# Shaping a minibinder against a ubiquinone biosynthesis O-methyltransferase

The target was the ubiquinone biosynthesis O-methyltransferase from Dechloromonas aromatica.

Target sequence: MLNADQAELDKFGELAHRWWDPNSEFKPLHDINPLRIDWIDQAISLAGKRVLDVGCGGGLLSEGMAVRGANVTGIDLSEKPLGVAKLHLLETGQKVDYRKISVEELAEQMPGEFDAVTCLEMLEHVPNPSSVITACARLVKPGGQVFLSTLNRNPKSYLFAVIGAEYVLQMLPKGTHDYARFIKPSELARWAKMANLEPEELVGMSYNPLTKKYSLGKDTSVNYLMRTIRHV

Starting minibinder sequence: SLSREERKEAVRSFLEKIKEKIKEHGDDDEVQDAFPQINLTMFMMNFELGAAFYRFVKNGEISDELVELLVELLQ

Computed backbone of the complex, before any changes:
């Protein structure tokens, strides 16, 4: 028996443990998770709802919504995060239906089946965000809600300004940056409206140094969350 | 324009200087206030980058992965 197979299984189990450890390198994800769950729950009242978590990763949001009584389906194209999510279910006994499938393909199979769809921190990683938004709209019931979040334009400039201008300026290429990959709130709102989703709420997530906690607020300059409702 | 190896060396030098600033001023409110937002933004840009940066801030770990990911981010 080759030790390589056992070493890969050991590595996968270690990743799952660290991913779900709120004091590990994944702490920022754990810190923001209650904020995201509360934001969604306040809008739709999760108990008893059918919810789709697009880009579910290791399952933090999916399981958080399931704990609130939602019937959750989580989808992702990445095998490693899904493996983490499925392994953690065995430990918690929560019921989440995890699938490796694109949101576009799922929309062909299950149109109008969900009370709500979440697609958080995913749009900046796809080549066609408009297609993802359209698919989310098809998956949610008429009158149902789609919850989106992404980075705003210029996250590189934000990072470079905060961590060290003298080193950043020497390394920063002049000219065109990759602006097309990052989406302004007005651009996201336009794509949502084209997919028959009406924007209802726009907030940003930021660290509040007075409370030493993350919070939702008016500052959308770095990232933002947008709640939308599908036209009836 | 810098070669890829020159960019790696610049990134490593940069991280060493941040590490020294963290050692000198880690309890400073301005330093503490900046890292959570920076780390969250890095997580949103690249999951592995966010995790690697967190380990760097907490443990001083300058991994090859962190250097490579920052080189890719900085072009």
């Amino acid at each position: 028996m080759l030790n390589a197979d056992q070493a890969e299984l050991d590595k996968f189990g270690e990743l799952a443990h660290r991913w779900w450890d709120p004091n590990s390198e994944f702490k920022p994800l754990h810190d923001i998770n209650p904020l995201r769950i509360d934001w969604i729950d306040q809008a739709i009242s999760l108990a008893g709802k059918r919810v789709l978590d697009v880009g579910c990763g290791g399952g933090l949001l999916s399981e958080g919504m399931a704990v609130r009584g939602a019937n959750v389906t989580g989808i992702d194209l990445s095998e490693k995060p899904l493996g983490v999510a499925k392994l953690h279910l065995l430990e918690t006994g929560q019921k989440v239906d995890y699938r490796k499938i694109s949101v576009e393909e799922l929309a062909e199979q299950m149109p109008g089946e969900f009370d709500a769809v979440t697609c958080l921190e995913m749009l900046e990683h796809v080549p066609n965000p408009s297609s993802v938004i359209t698919a989310c709209a098809r998956l949610v019931k008429p009158g149902g809600q789609v919850f989106l979040s992404t980075l705003n334009r210029n996250p590189k400039s934000y990072l470079f300004a905060v961590i060290g201008a003298e080193y950043v300026l020497q390394m920063l290429p002049k000219g065109t940056h990759d602006y097309a990959r990052f989406i302004k709130p007005s651009e996201l709102a336009r794509w949502a409206k084209m997919a028959n989703l009406e924007p209802e709420e726009l907030v940003g997530m930021s660290y509040n140094p007075l409370t030493k906690k993350y919070s939702l607020g008016k500052d959308t300059s770095v990232n933002y969350l947008m709640r939308t409702i599908r036209h009836v | 324009s810098l070669s890829r190896e020159e960019r790696k060396e610049a990134v490593r030098s940069f991280l060493e200087k941040i590490k020294e600033k963290i050692k000198e001023h880690g309890d400073d409110d301005e330093v503490q206030d900046a890292f959570p937002q920076i780390n969250l933004t890095m997580f949103m840009m690249n999951f592995e980058l966010g995790a690697a940066f967190y380990r760097f801030v907490k443990n001083g770990e300058i991994s090859d992965e962190l250097v490579e990911l920052l080189v890719e981010l900085l072009q």

All structures and binding effects described here were predicted by computation, and none should be taken as an experimental result.

## Trial 1: R7L

With R7L, the design ranked about the same as the start. In the binder's first helix, arginine had only grazed target M171, while leucine settled against target L172. Nearby, binder F14 and K17 lost their packing against target Y167, so the gains and losses may have cancelled. The starting design remained the current lead.

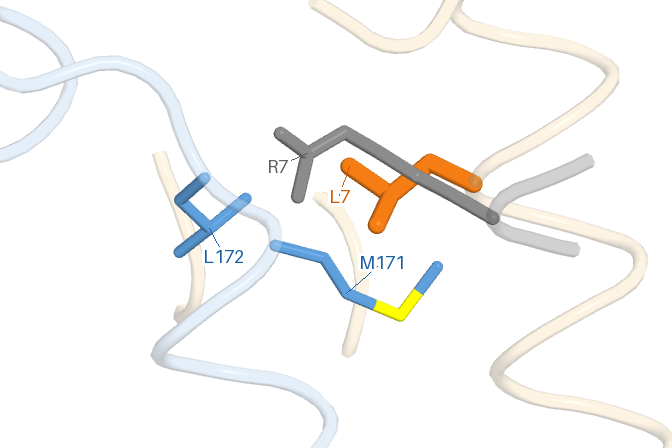
R7L beside target M171 and L172, with the old side chain in gray, the new one in orange and target residues in blue. In every panel, a dashed line is a polar contact in that particular model; some don't hold up in repeat predictions, and the text doesn't count them.

## Trial 2: V11Y + Y54E

The pair V11Y + Y54E left the ranking essentially unchanged and was set aside. Binder V11 had scarcely reached target M171, whereas the larger tyrosine rested on target V168. In the binder's third helix, Y54 had covered target S24, E25, K27 and P28, and glutamate kept only E25 and P28. The mutations could have been individually neutral or have offset each other.

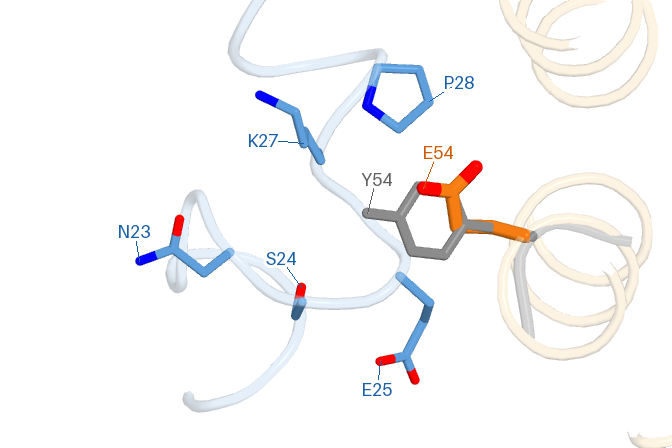
Y54E with target N23, S24, E25, K27 and P28.

## Trial 3: M45L

M45L improved the modelled interface, and this design became the current lead. On the binder's second helix, methionine had lain against target L151, P155 and K156. Leucine kept L151 and exchanged the others for target F182. Its branched, less flexible side chain probably fitted well between these hydrophobic neighbours, with less freedom to lose on burial.

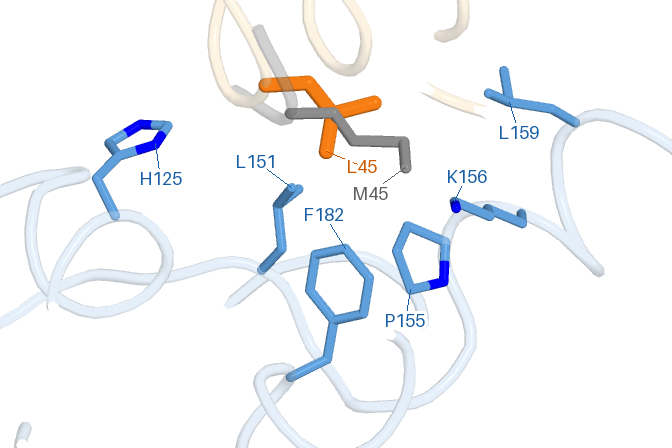
M45L among target H125, L151, P155, K156, L159 and F182.

## Trial 4: P36L + A51K

P36L + A51K ranked far lower than the current lead. Binder P36 had sat against target Y207 and made a backbone hydrogen bond to target Y214, while binder A51 had nestled against target E25 and F26. The mutant could not be placed reliably on the target, so its contacts were unknown. Either larger side chain might have crowded a close fit, but neither could be singled out.

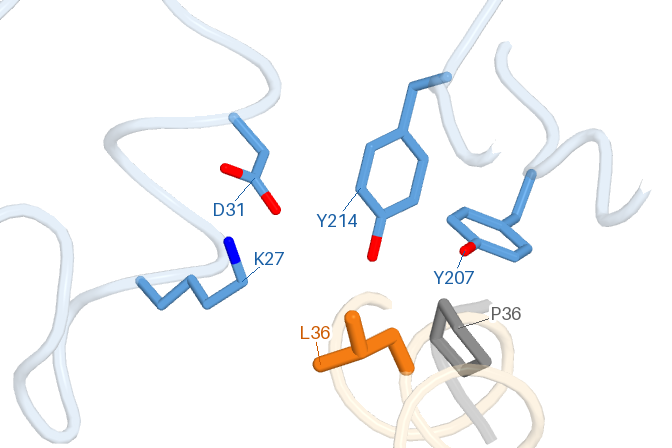
P36L with target K27, D31, Y207 and Y214.

## Trial 5: L45F

The predicted effect of L45F was negative, so leucine stayed. Phenylalanine retained target L151 and F182, reached target R181 and formed a backbone hydrogen bond to target H125. However, the neighbouring binder M44 lost its own backbone bond to H125, and binder D33 and T41 also gave up packing. The bulky ring may have nudged the second helix out of its preferred position.

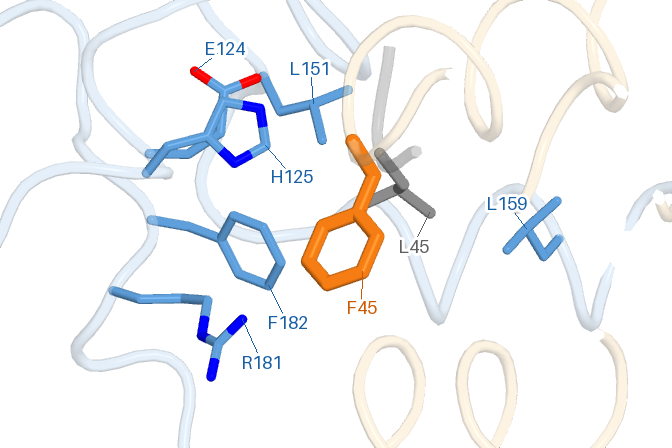
L45F surrounded by target E124, H125, L151, L159, R181 and F182.

## Trial 6: A34R

A34R had a neutral predicted effect and was not carried forward. Alanine had only brushed target V162, whereas arginine lay against it and hydrogen-bonded to its backbone. Meanwhile, binder Q37 lost a hydrogen bond to the backbone of target M205, and binder R55 came near the similarly charged target R18. These costs may have balanced the local gain.

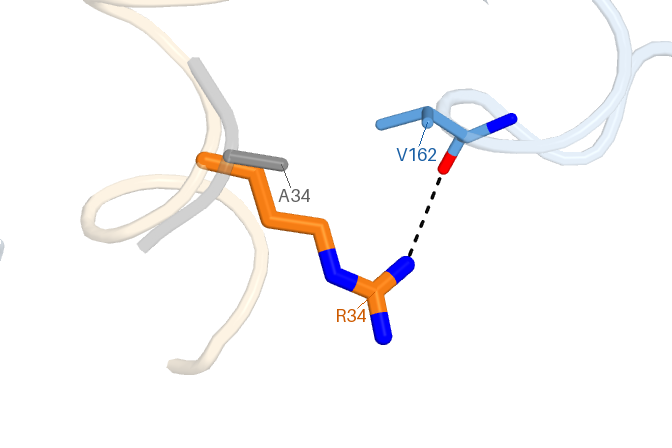
A34R next to target V162.

## Trial 7: M44H

M44H was predicted to stabilize the complex and joined M45L in the current lead. Methionine had touched target E121, L151 and N223. Histidine gave up N223, kept the other packing and the backbone bond to target H125, and added a hydrogen bond to E121. That bond was the likely benefit, since a histidine ring can fill space while donating a hydrogen bond to a carboxylate, which methionine's side chain cannot do.

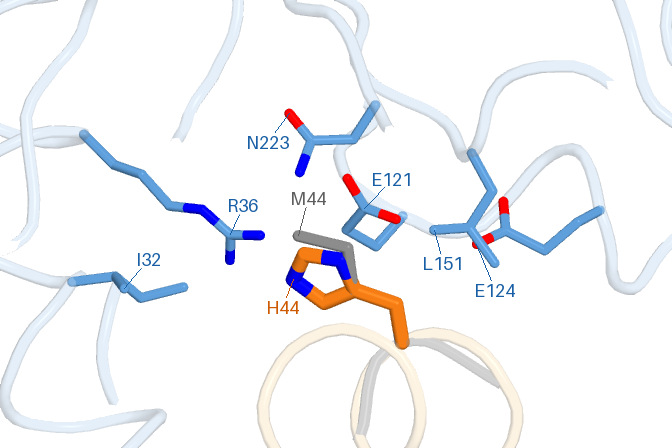
M44H among target I32, R36, E121, E124, L151 and N223.

## Trial 8: A34N

The modelled interface deteriorated sharply with A34N. Asparagine made fuller contact with target V162 than alanine had, but binder A10, D33 and T41 lost their respective contacts with target M171, P209 and Y158. These shifts did not clearly explain so large a drop. Since arginine had been tolerated here, asparagine's weaker preference for helices was a more plausible cause than size.

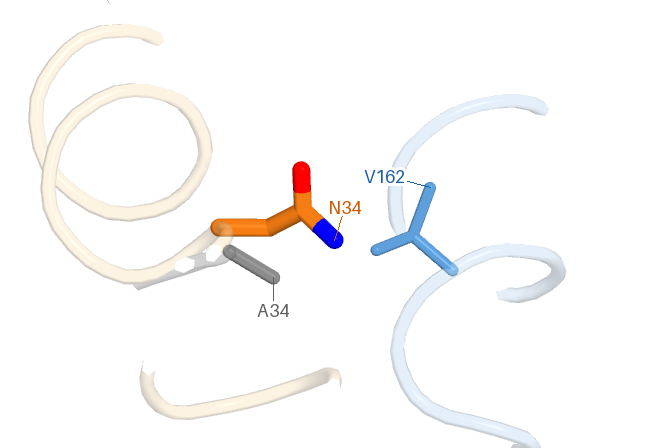
A34N alongside target V162.

## Trial 9: D33Y

D33Y was predicted to destabilize the complex substantially. Aspartate had rested against target P209, while tyrosine found no consistent partner. Binder E30 gained a salt bridge with target K212, but the one between binder E48 and target K80 disappeared. This part of the second helix seemed to suit a short acidic side chain better than a large aromatic one.

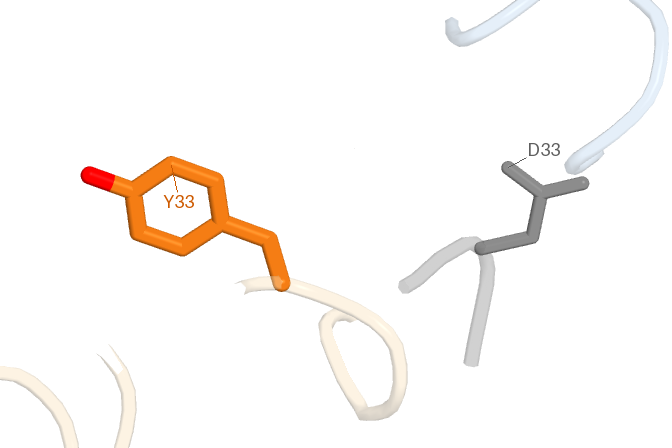
D33Y, with the old binder overlaid on the new pose and no target residue near enough to draw.

## Trial 10: R7F

The R7F design ranked lower than the current lead. Arginine by then lay against target M171, and phenylalanine did the same, so the ring brought no new partner. Binder L74 lost its own contact with M171, though binder F14 and Y54 gained packing elsewhere. The contacts offered no clear reason for the decline.

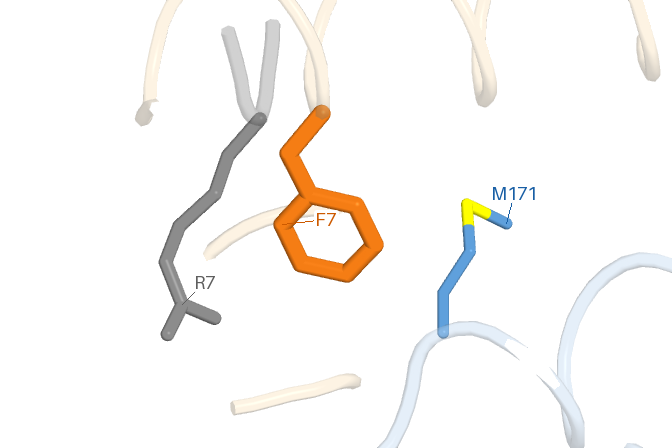
R7F beside target M171.

## Trial 11: F43N

F43N had a strongly negative predicted effect. The binder's phenylalanine had spanned a hydrophobic patch formed by target F26, P28 and L29, of which asparagine reached only L29. Next door, binder H44 lost its hydrogen bond to target E121. The small polar side chain probably left the patch poorly covered and may also have removed support for the histidine's position.

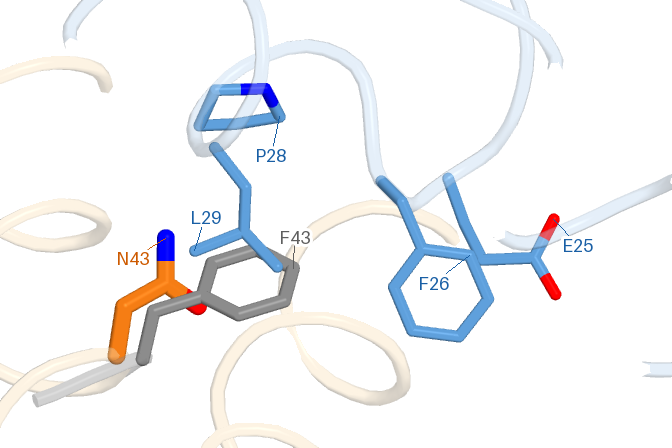
F43N facing target E25, F26, P28 and L29.

## Trial 12: F14L + K17Y

Under F14L + K17Y, the modelled interface deteriorated. Binder F14 had touched target I163 and V168, and leucine kept I163 while trading V168 for Y167. Binder K17 had no persistent partner in the current lead, but tyrosine also leaned on target Y167. Farther away, the hydrogen bond from binder H44 to target E121 was lost, which may have outweighed the new packing. This trial alone could not separate the two mutations.

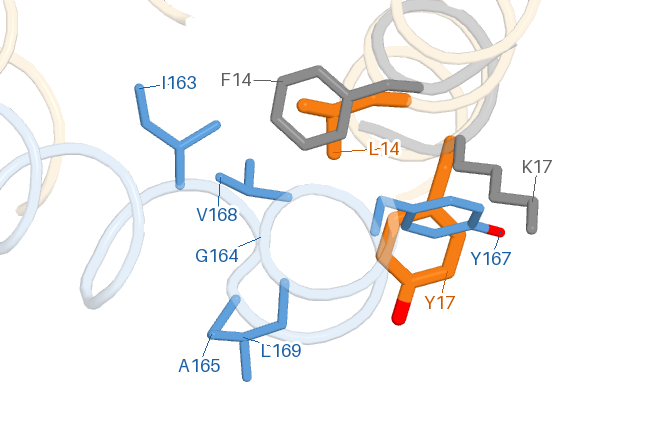
F14L + K17Y with target I163, G164, A165, Y167, V168 and L169.

## Trial 13: F47W + Y54V

F47W + Y54V ranked slightly higher, and both mutations entered the current lead. Binder F47 had contacted target W19, F26 and P81, and tryptophan kept these while extending to L15 and K80. At binder position 54, valine retained target E25 and P28 but let go of K27. Binder D33 also gained a salt bridge with target K212. The broader ring was a plausible source of the small gain, though the paired change left that uncertain.

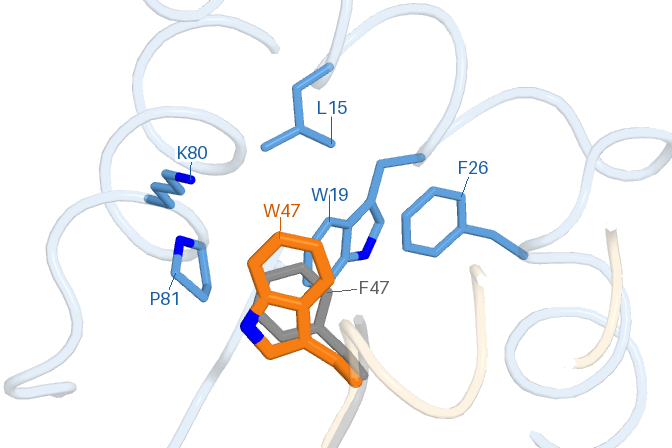
F47W among target L15, W19, F26, K80 and P81.

## Trial 14: F14L

On its own, F14L made no appreciable difference to the ranking, and phenylalanine stayed. The ring had lain against target G164, Y167 and V168, while leucine met target F160 and A165. This largely nonpolar stretch apparently accepted either side chain. That pointed to K17Y, or the combination, as the problem in trial 12, although the current lead had changed in between.

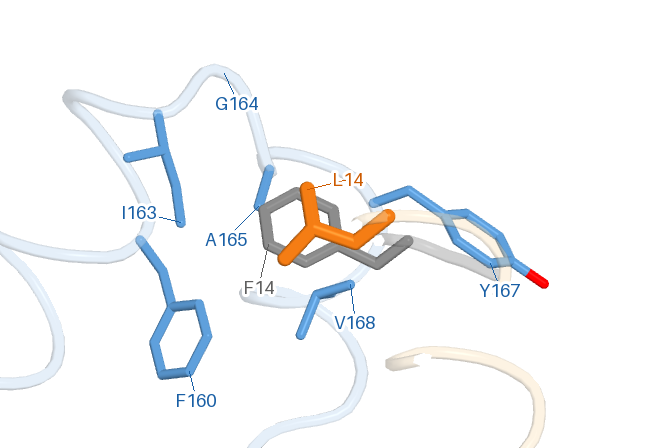
F14L near target F160, I163, G164, A165, Y167 and V168.

## Trial 15: V54Y

The reversion V54Y ranked level with the current lead, so valine was kept. Tyrosine regained target S24 and K27 alongside E25 and P28, while binder D33 lost its salt bridge with target K212. Wider coverage at binder position 54 thus brought no net advantage. Because binder W47 fared similarly with either residue there, F47W probably accounted for the slight gain in trial 13.

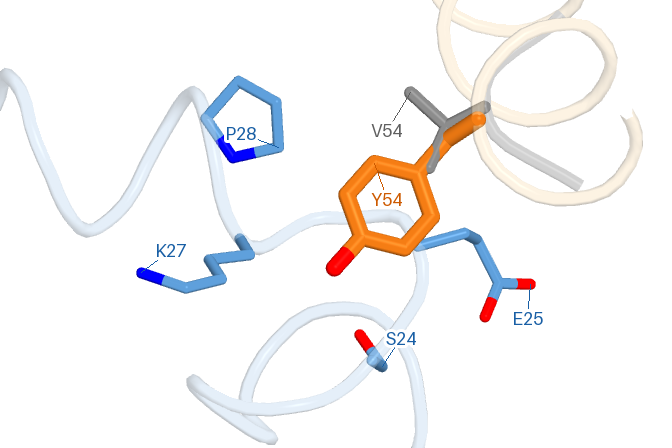
V54Y against target S24, E25, K27 and P28.

## Trial 16: T41V

T41V was predicted to destabilize the complex. Threonine had made only glancing contact with target L151 and V222, whereas valine pressed against target Y158 and L159. One helical turn away, binder Q37 lost its hydrogen bonds to the backbone of target M205 and Y207. Replacing a hydroxyl with a methyl group seemed to buy hydrophobic packing at the expense of more useful polar contacts.

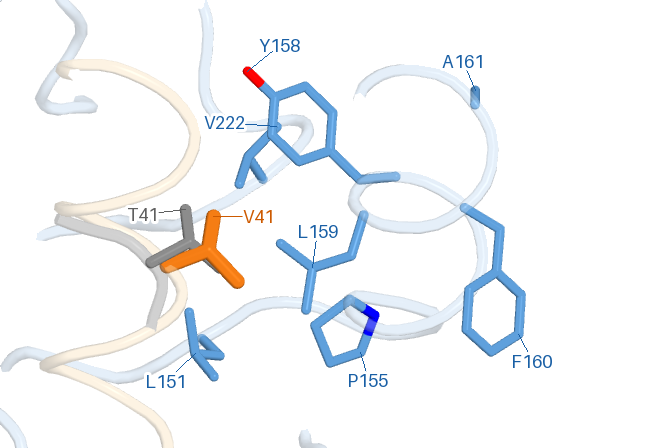
T41V with nearby target residues, including L151, Y158, L159 and V222.

## Trial 17: D33I

With D33I, the design ranked far lower. Aspartate had by then packed against target Y207 and P209, hydrogen-bonded to Y207 and formed a salt bridge with target K212. Isoleucine's side chain could make neither polar interaction, and the binder adopted a different pose, with I33 against target M205, S206, Y207 and V222. Together with D33Y, this suggested that aspartate helped set the binder's position, even before its salt bridge appeared.

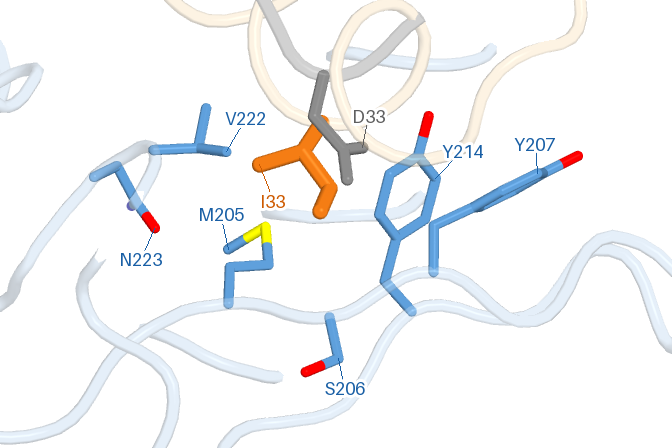
D33I, with the old binder overlaid on the new pose, near target M205, S206, Y207, Y214, V222 and N223.

## Trial 18: R55E

The predicted effect of R55E was strongly negative, and the current lead was retained. Arginine had formed a salt bridge with target E25. Glutamate stayed against the same residue, placing two negative charges close together. Turning attraction into repulsion was the likeliest cause, and the loss of the salt bridge between binder D33 and target K212 may have added to it.

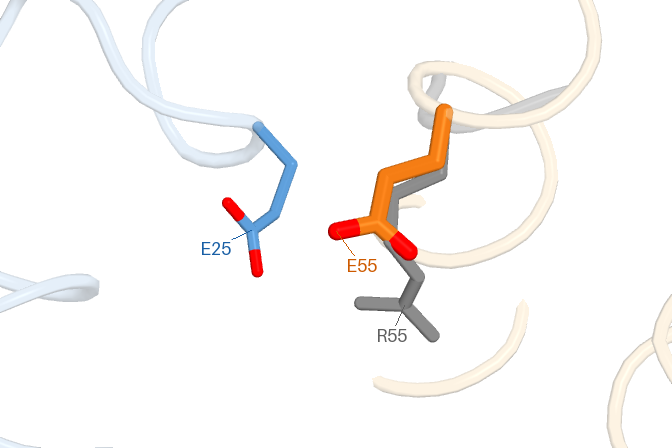
R55E opposite target E25.

## The final design

The best design was the one from trial 13, carrying M44H + M45L + F47W + Y54V. It ranked far higher than the start, and its interface was predicted with confidence.

Final sequence: SLSREERKEAVRSFLEKIKEKIKEHGDDDEVQDAFPQINLTMFHLNWELGAAFVRFVKNGEISDELVELLVELLQ

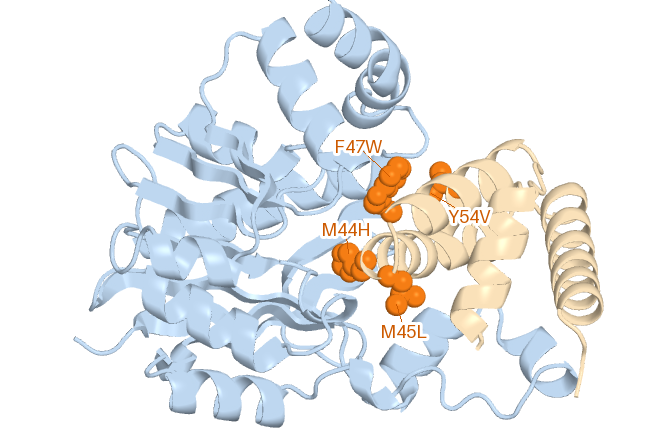
The whole final complex, with the target in pale blue, the binder in pale orange and the side chains that differ from the start as orange spheres.

## What this target wants from a binder

The predictions favored an interface carried mainly by the binder's second and third helices, with hydrophobic side chains sized to each site. Binder F43 covered target F26, P28 and L29. At binder position 45, leucine suited target L151 and F182 better than methionine or phenylalanine did. Tryptophan at binder position 47 probably added a little by spreading across target L15, W19, F26, K80 and P81.

The favored polar contacts were specific. Binder H44 hydrogen-bonded to target E121, the short acidic binder D33 met target Y207 and K212, and the positive binder R55 paired with target E25. Binder Q37 bonded to the backbone of target M205 and Y207, though it was never mutated directly. Binder positions 14 and 54 were more forgiving.

The predictions argued against large or hydrophobic replacements for binder D33, asparagine at binder positions 34 or 43, valine at 41, phenylalanine at 7 or 45, and a negative charge at 55. P36L + A51K and F14L + K17Y were unfavorable as pairs. Extra packing at one site tended not to pay when it disturbed hydrogen bonds or salt bridges elsewhere.